# Shaping a nanobody against a DUF35 protein

The target was a DUF35 domain-containing protein from Micromonosporaceae: MDAGRVWRLYHRGELVGEIDEQSHDFPWTYGRFRPLPGFEPLRPLFVARSAALDADDDETMIRIGDEIRAAVTMTHPDGRPVAEFLLSIEDDEAGFRWHDEPFEDG

The starting nanobody was: EVKLVESGGGLVQPGGSLRLSCAASGFTSSIYFMGWYRQTPGKQRDLVADINIQGRILYGDSVKGRFTISRDNTKNTVYLQMNSLKPEDTAVYYCAAHDLKRFGPTYWGQGTQVTVSS

Computed backbone of the complex, before any changes:
């Protein structure tokens, strides 16, 4: 296991957080989340998404998820941009899946 | 207890069609992702198709245009219509589901064999 793999999150070009990769459950990657000061404006979105998920409020959870996906970009440990991802952050834990291709509308 | 029950696999000639179904039970919350993955001996499990609760879809490159995924949220059931089947589609096809709760596991079915032979 490569303990040095760090995925990075950006908001409007500014580094706002890092995820230290810890484990995998294909197709999901899990790790420890380390926020930077630029993450603070985004934190309410992740808190609200988690609250909606706990309340089984699918409509709210999905809407907030779309807002997060529009506001955040992610890079691989080697710096390459991630083409598509779905990201969850709760406290100091993160879980995400990523793909080389964008999702299609159904 | 969470359970995924797959059906619809079998033997078919090249160019033929099959329809897979997978019914999920035992989830206490909405199932955000449902999908199909496949595995051949000696290889890693590959994405075939994944669909979220809103109907957004991701297909594997080798199946685009030939396979169609759909879901019925009232029955927690996902379907895979497989058309224009090729010998390279031969694999064990696994149903997968994920509810996004607290980074919980992906739930997997037992798999169903699809064999495309000339």
């Amino acid at each position: 296991m490569d303990a040095g793999r760090v995925w990075r999150l950006y908001h409007r070009g500014e580094l706002v957080g890092e995820i230290d990769e810890q484990s995998h459950d294909f197709p999901w990657t899990y790790g420890r989340f380390r926020p930077l000061p630029g993450f603070e404006p985004l934190r309410p979105l992740f808190v609200a998404r988690s609250a909606a998920l706990d309340a089984d409020d699918d409509e709210t959870m999905i809407r907030i998820g779309d807002e997060i996906r529009a506001a955040v970009t992610m890079t691989h440990p080697d710096g390459r941009p991630v083409a598509e991802f779905l990201l969850s952050i709760e406290d100091d834990e993160a879980g995400f899946r990523w793909h080389d291709e964008p999702f299609e509308d159904g | 207890e969470v359970k995924l029950v797959e059906s619809g696999g079998g033997l078919v000639q090249p160019g033929g069609s099959l329809r897979l179904s997978c019914a999920a039970s035992g989830f206490t919350s909405s199932i955000y992702f449902m999908g199909w993955y496949r595995q051949t001996p000696g290889k890693q499990r590959d994405l075939v198709a994944d669909i979220n609760i809103q109907g957004r879809i991701l297909y594997g490159d080798s199946v685009k245009g030939r396979f169609t995924i759909s879901r019925d949220n009232t029955k927690n059931t996902v379907y895979l219509q497989m058309n224009s089947l090729k010998p390279e589609d031969t694999a064990v096809y696994y149903c997968a589901a994920h509810d996004l709760k607290r980074f919980g596991p992906t739930y997997w079915g037992q798999g169903t064999q699809v064999t495309v032979s000339s």

Let us begin with the site. The target's strands offered aromatic and hydrophobic surfaces at Trp28, Tyr30 and Leu86, along with Ser88, His99 and the positively charged Arg97. Its helical region contributed Leu53, Asp58 and Ile62, and its loops added Phe26, Phe103 and several acidic residues. The nanobody met this surface with its three binding loops, CDR1 to CDR3, and part of its framework.

Numbering runs sequentially along each chain, with no antibody scheme. Every structure and binding effect here was computed, and none was measured. In each round, a script mutated the best design so far, which we will call the baseline.

## Round 1: aspartate 50 to proline, glycine 55 to serine, threonine 106 to tyrosine

This trio, two in CDR2 and one in CDR3, ranked worse than the starting design. Binder Asp50 had formed a salt bridge with target Arg97, while Gly55 and Thr106 had made backbone hydrogen bonds to target Gly106 and Asp25. The variant could not be placed reliably on the target. Proline removes the charge and constrains the backbone, making it a plausible cause, but any of the three could have contributed.

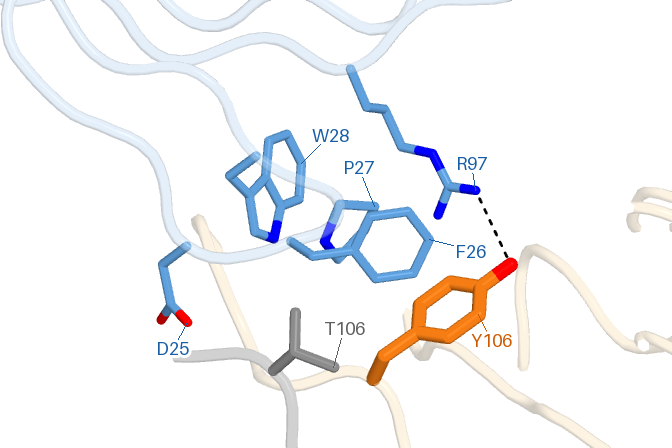
Threonine 106 to tyrosine near target Asp25, Pro27 and Trp28, with the old side chain gray, the new one orange and target residues blue. In every panel, a dashed line is a polar contact in that particular model; the text follows the consensus of the predictions, so the two can differ.

## Round 2: arginine 56 to glutamine

Glutamine at this CDR2 position was predicted to be tolerated, with no gain. The arginine had paired with target Asp105 but also sat near the like-charged target Arg69. Glutamine still rested against target Phe103, and losing an attraction together with a repulsion may have evened out.

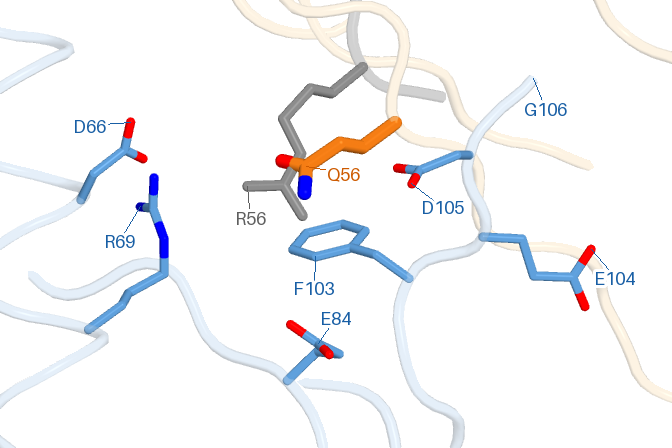
Arginine 56 to glutamine among target Arg69, Phe103 and Asp105.

## Round 3: proline 105 to threonine

The ranking hardly moved with this CDR3 mutation. Proline had only grazed target Asp25, and threonine only grazed target Trp28. A few contacts shifted elsewhere, but neither side chain seemed to carry much of the interface.

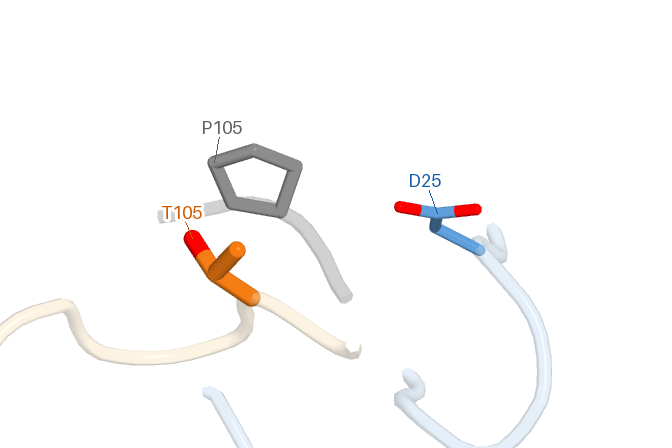
Proline 105 to threonine beside target Asp25.

## Round 4: phenylalanine 33 to leucine, leucine 100 to histidine, arginine 102 to asparagine

Together, these ranked level with the baseline. In CDR1, the smaller leucine gave up most of the phenylalanine's packing against target Trp28, Leu86 and Arg97. In CDR3, His100 stayed on target Trp28 and added a hydrogen bond to target Arg49, while Asn102 replaced a salt bridge to target Glu90 with a hydrogen bond and packing. Gains may have offset losses.

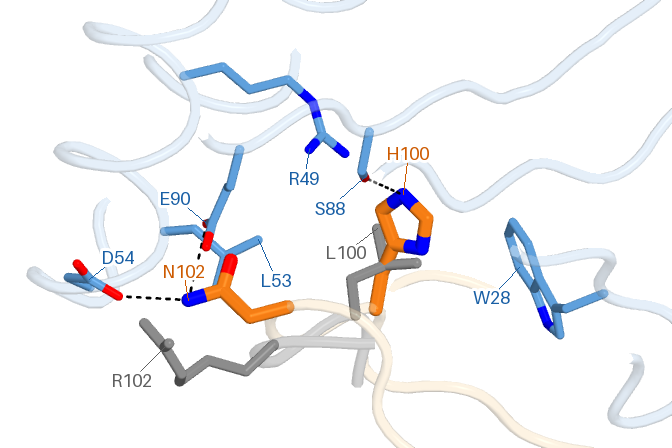
Leucine 100 to histidine and arginine 102 to asparagine, with target Trp28, Arg49 and Glu90.

## Round 5: threonine 106 to methionine

Methionine here in CDR3 made no appreciable difference to the ranking. The threonine's backbone hydrogen bond to target Asp25 gave way to packing against target Pro27 and Trp28. A flexible, nonpolar side chain suits those rings, but the exchange was apparently an even one.

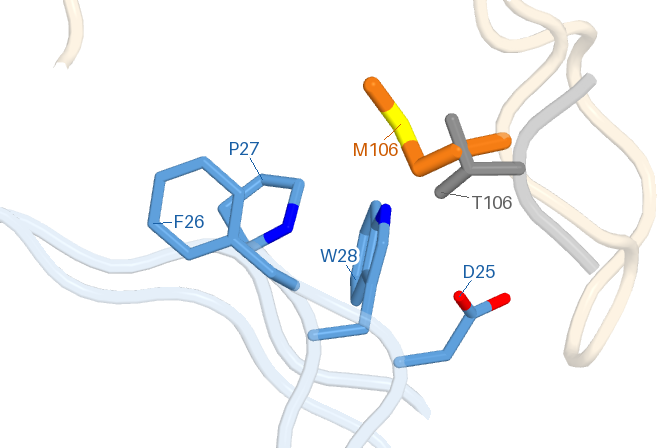
Threonine 106 to methionine next to target Asp25, Pro27 and Trp28.

## Round 6: glutamine 54 to arginine, arginine 56 to glutamine, phenylalanine 103 to leucine

This set was predicted to be tolerated, and the baseline stood. In CDR2, position 54 traded packing on target Ile62 for a salt bridge with target Asp66, while position 56 lost its bridge to target Asp105. In CDR3, the binder's Phe103 had covered target Tyr30, Ser88, Glu90 and Glu93 through Gly95. Leucine reached only Ser88 and Gly95 of that patch, a loss the other changes may have masked.

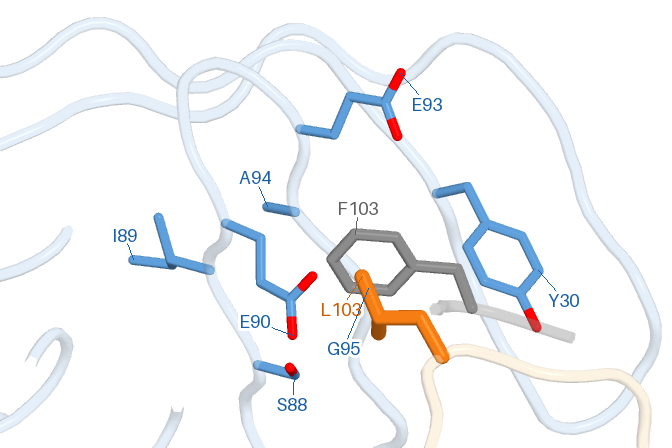
Binder phenylalanine 103 to leucine over target Tyr30, Ser88, Glu90 and Gly95.

## Round 7: isoleucine 53 to leucine, glutamine 54 to glycine, lysine 101 to arginine

The variant ranked about the same as the baseline. In CDR2, the new leucine reached target Asp58 as well as Ile62, while glycine, lacking a side chain, nearly let go of Ile62. In CDR3, lysine had merely brushed target Leu53, whereas arginine lay against it and hydrogen-bonded to its backbone. The added contacts brought no net advantage.

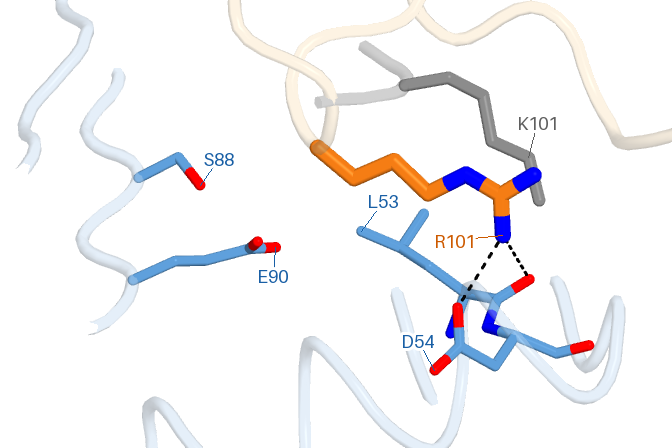
Lysine 101 to arginine near target Leu53 and Asp54.

## Round 8: phenylalanine 33 to tryptophan

Enlarging this CDR1 ring was predicted to be neutral. Phenylalanine had touched target Trp28, Leu86 and Arg97, and tryptophan retained only Leu86. A bigger side chain did not mean broader contact.

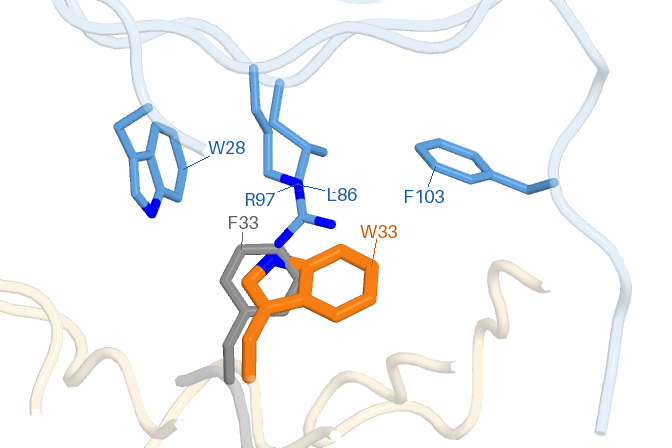
Phenylalanine 33 to tryptophan among target Trp28, Leu86, Arg97 and Phe103.

## Round 9: aspartate 50 to glutamate

The longer acid was predicted to be tolerated, leaving the starting design as the baseline. Like aspartate, glutamate formed a salt bridge with target Arg97. This CDR2 position apparently had room for an extra methylene group with the charge preserved.

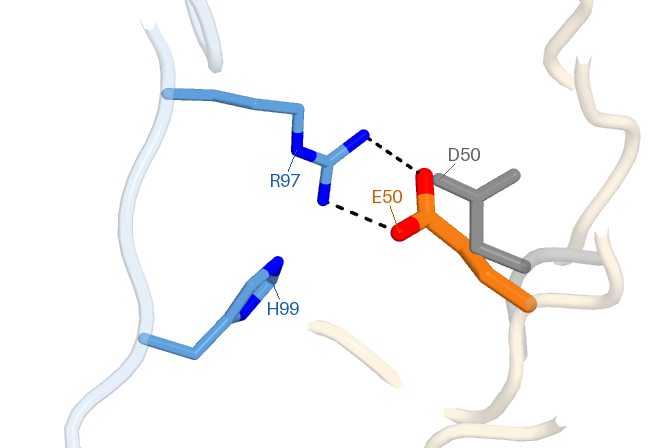
Aspartate 50 to glutamate facing target Arg97 and His99.

## Round 10: serine 29 to asparagine, aspartate 50 to arginine, tyrosine 59 to glutamine

This combination ranked far worse, and it yielded no trustworthy model of the complex. Ser29 in CDR1 and Tyr59 in CDR2 had only skimmed target Asp56 and Glu104, respectively. Suspicion therefore fell on position 50, where a positive charge would face target Arg97 in place of a salt bridge, although that mutation was not tested alone.

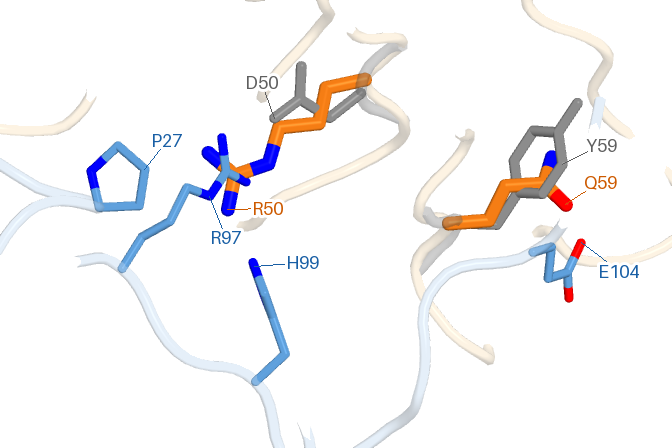
Aspartate 50 to arginine and tyrosine 59 to glutamine, laid onto the earlier design's pose near target Arg97, His99 and Glu104.

## Round 11: leucine 58 to isoleucine, arginine 102 to glycine, proline 105 to threonine

This combination ranked far better, and all three mutations entered the baseline. In CDR2, Ile58 kept the leucine's contacts with target His99 and Phe103. In CDR3, Gly102 gave up the salt bridge to target Glu90 and made a backbone hydrogen bond to target Ser88, while position 105 stayed peripheral. Elsewhere, binder Phe33 and Leu47 gained packing against target Phe103 and His99, and binder Lys64 paired with target Glu104, though the bridge to target Asp105 was lost.

Adding glycine and removing proline may have let CDR3 settle closer to the target's strands. Threonine 105 had been neutral alone, which suggested that one or both of the other mutations were needed, but neither was isolated.

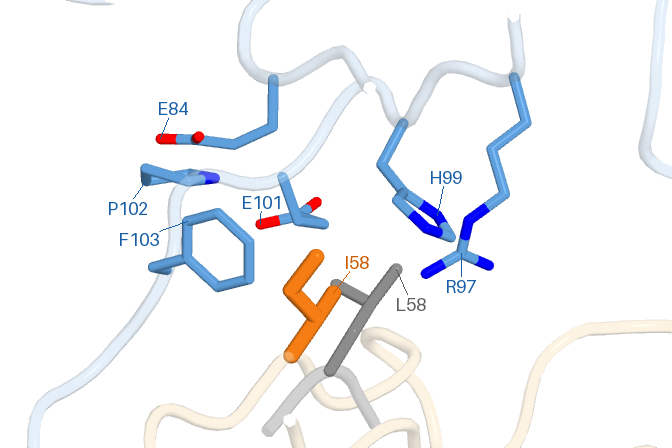
Leucine 58 to isoleucine beside target Glu84, His99, Glu101 and Phe103.

## Round 12: aspartate 50 to asparagine, isoleucine 58 to glutamine, lysine 101 to tyrosine

These mutations were predicted to be severely damaging and were dropped. In the baseline, Asp50 had paired with target Arg97, Ile58 had lain against target His99 and Phe103, and Lys101 against target Leu53. No dependable arrangement emerged for the variant. Asparagine resembles aspartate without the charge, so a lost salt bridge was again a plausible reason, though a polar residue at 58 or a bulky ring at 101 could also have hurt.

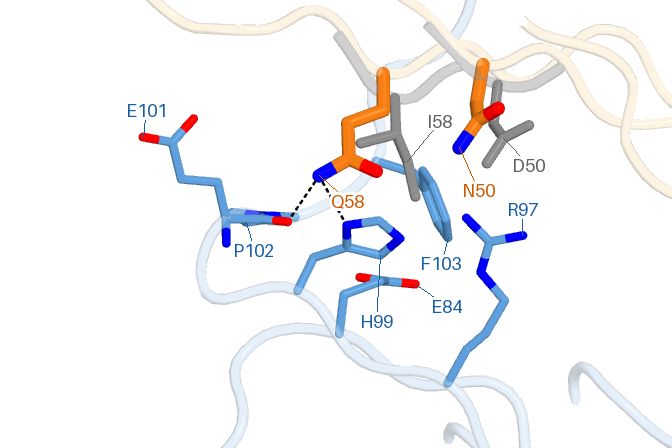
Isoleucine 58 to glutamine and aspartate 50 to asparagine, with target Arg97, His99 and Phe103.

## Round 13: lysine 101 to arginine

On its own, this CDR3 mutation ranked better and was carried forward. Both side chains packed against target Leu53, so the local contact did not explain the gain. The effect may have been indirect: in CDR1, Ser30 gained a hydrogen bond to target Asp56, and Tyr32 reached target Leu53 and the backbone of target Asp58. The same mutation had come without net benefit in round 7, but with different companions and an earlier CDR3.

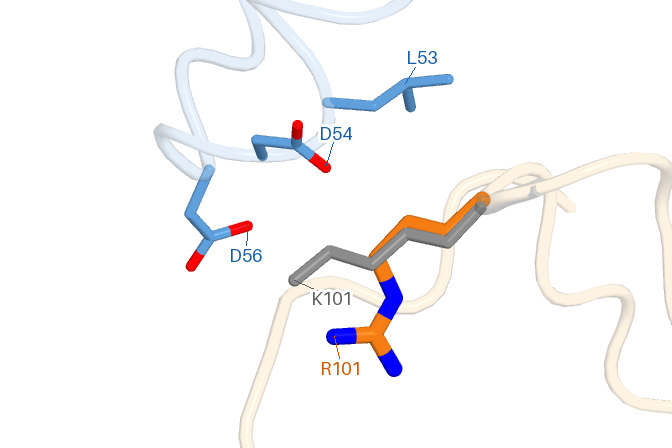
Lysine 101 to arginine alongside target Leu53, Asp54 and Asp56.

## Round 14: histidine 98 to aspartate

An acid at this CDR3 position was predicted to be advantageous, and it joined the baseline. Histidine had leaned on target Pro27 and Arg97. Aspartate stayed against that arginine and added a salt bridge to it, and the binder's framework Tyr37 gained a hydrogen bond to it too. Surrounding this positive charge with partners probably outweighed the contacts that binder Tyr32 lost with target Leu53 and Asp58.

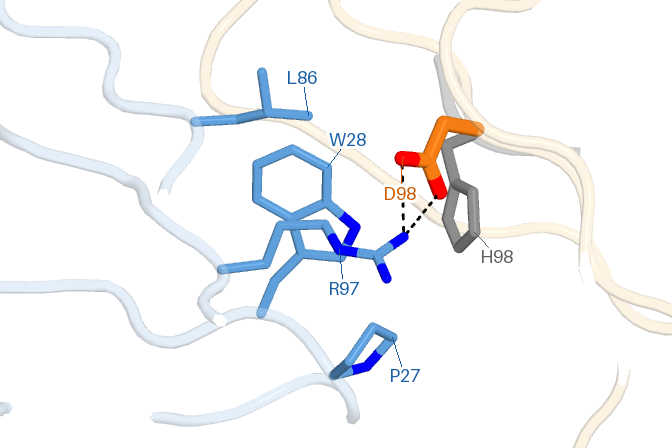
Histidine 98 to aspartate among target Pro27, Trp28, Leu86 and Arg97.

## Round 15: phenylalanine 33 to tryptophan

In the updated baseline, tryptophan again left the ranking essentially unchanged and was not kept. It preserved the phenylalanine's contacts with target Leu86, His99 and Phe103 and added Arg97. Meanwhile, binder Gly102 lost its hydrogen bond to target Ser88, perhaps cancelling any benefit.

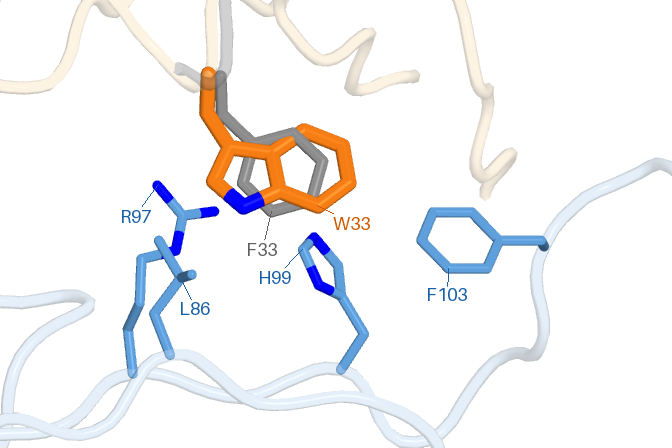
Phenylalanine 33 to tryptophan with target Leu86, Arg97, His99 and Phe103.

## Round 16: serine 30 to arginine, arginine 101 to lysine, glycine 104 to lysine

The design carrying these three ranked worse, so the baseline held. In CDR1, Arg30 exchanged a hydrogen bond to target Asp58 for packing there and a salt bridge to target Glu59. In CDR3, Lys101 engaged target Leu53 and bridged to target Asp56, both of which the arginine had by then touched only lightly. Position 104 kept its backbone hydrogen bond to target Tyr30.

However, binder Tyr32, Phe33 and Leu100 lost their packing against target Met61, His99 and Trp28, respectively. The new salt bridges may have been poor compensation, and undoing round 13 probably contributed.

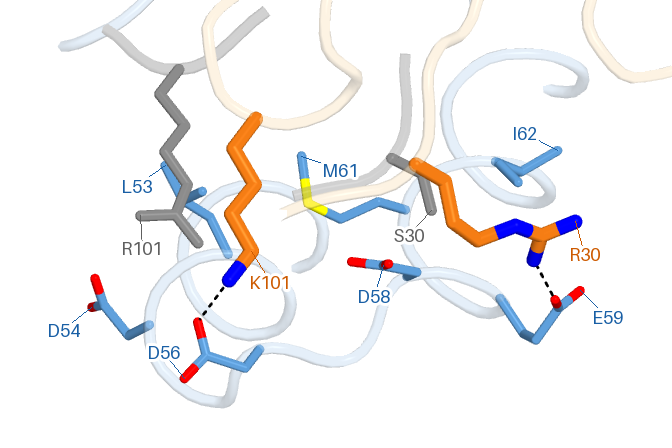
Serine 30 to arginine and arginine 101 to lysine near target Leu53, Asp56, Asp58 and Glu59.

## The resulting design

The best design overall came from round 14: EVKLVESGGGLVQPGGSLRLSCAASGFTSSIYFMGWYRQTPGKQRDLVADINIQGRIIYGDSVKGRFTISRDNTKNTVYLQMNSLKPEDTAVYYCAADDLRGFGTTYWGQGTQVTVSS

It ranked far better than the start, and its interface was predicted with confidence. It carried leucine 58 to isoleucine, histidine 98 to aspartate, lysine 101 to arginine, arginine 102 to glycine and proline 105 to threonine.

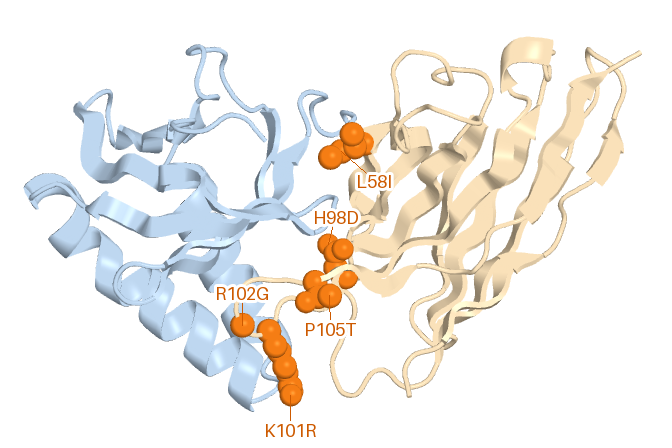
The whole final complex, with the target pale blue, the binder pale orange and the side chains that differ from the start as orange spheres.

## What this target wants from a binder

So what should we take away? The predictions favored acidic partners for target Arg97, at binder positions 50 and 98. Either acid served at 50, and aspartate improved on histidine at 98.

Around that center, they favored nonpolar packing: isoleucine at 58 against target His99 and Phe103, phenylalanine at 33 and leucine at 100 against target Leu86, and the binder's Phe103 across target Tyr30 and Ser88. Positions 33, 100 and 103 accepted alternatives, some tested only in combination, without improvement. In CDR3, arginine was preferred to lysine at 101, and the best design used glycines at 102 and 104 for backbone hydrogen bonds to target Ser88 and Tyr30.

The predictions argued most against removing the acid at 50. Every variant lacking it ranked lower and lost a reliable fit, though each carried other mutations too. They also gave no reason to enlarge position 33, or to add positive charge simply because the target was acidic, especially at the cost of existing packing.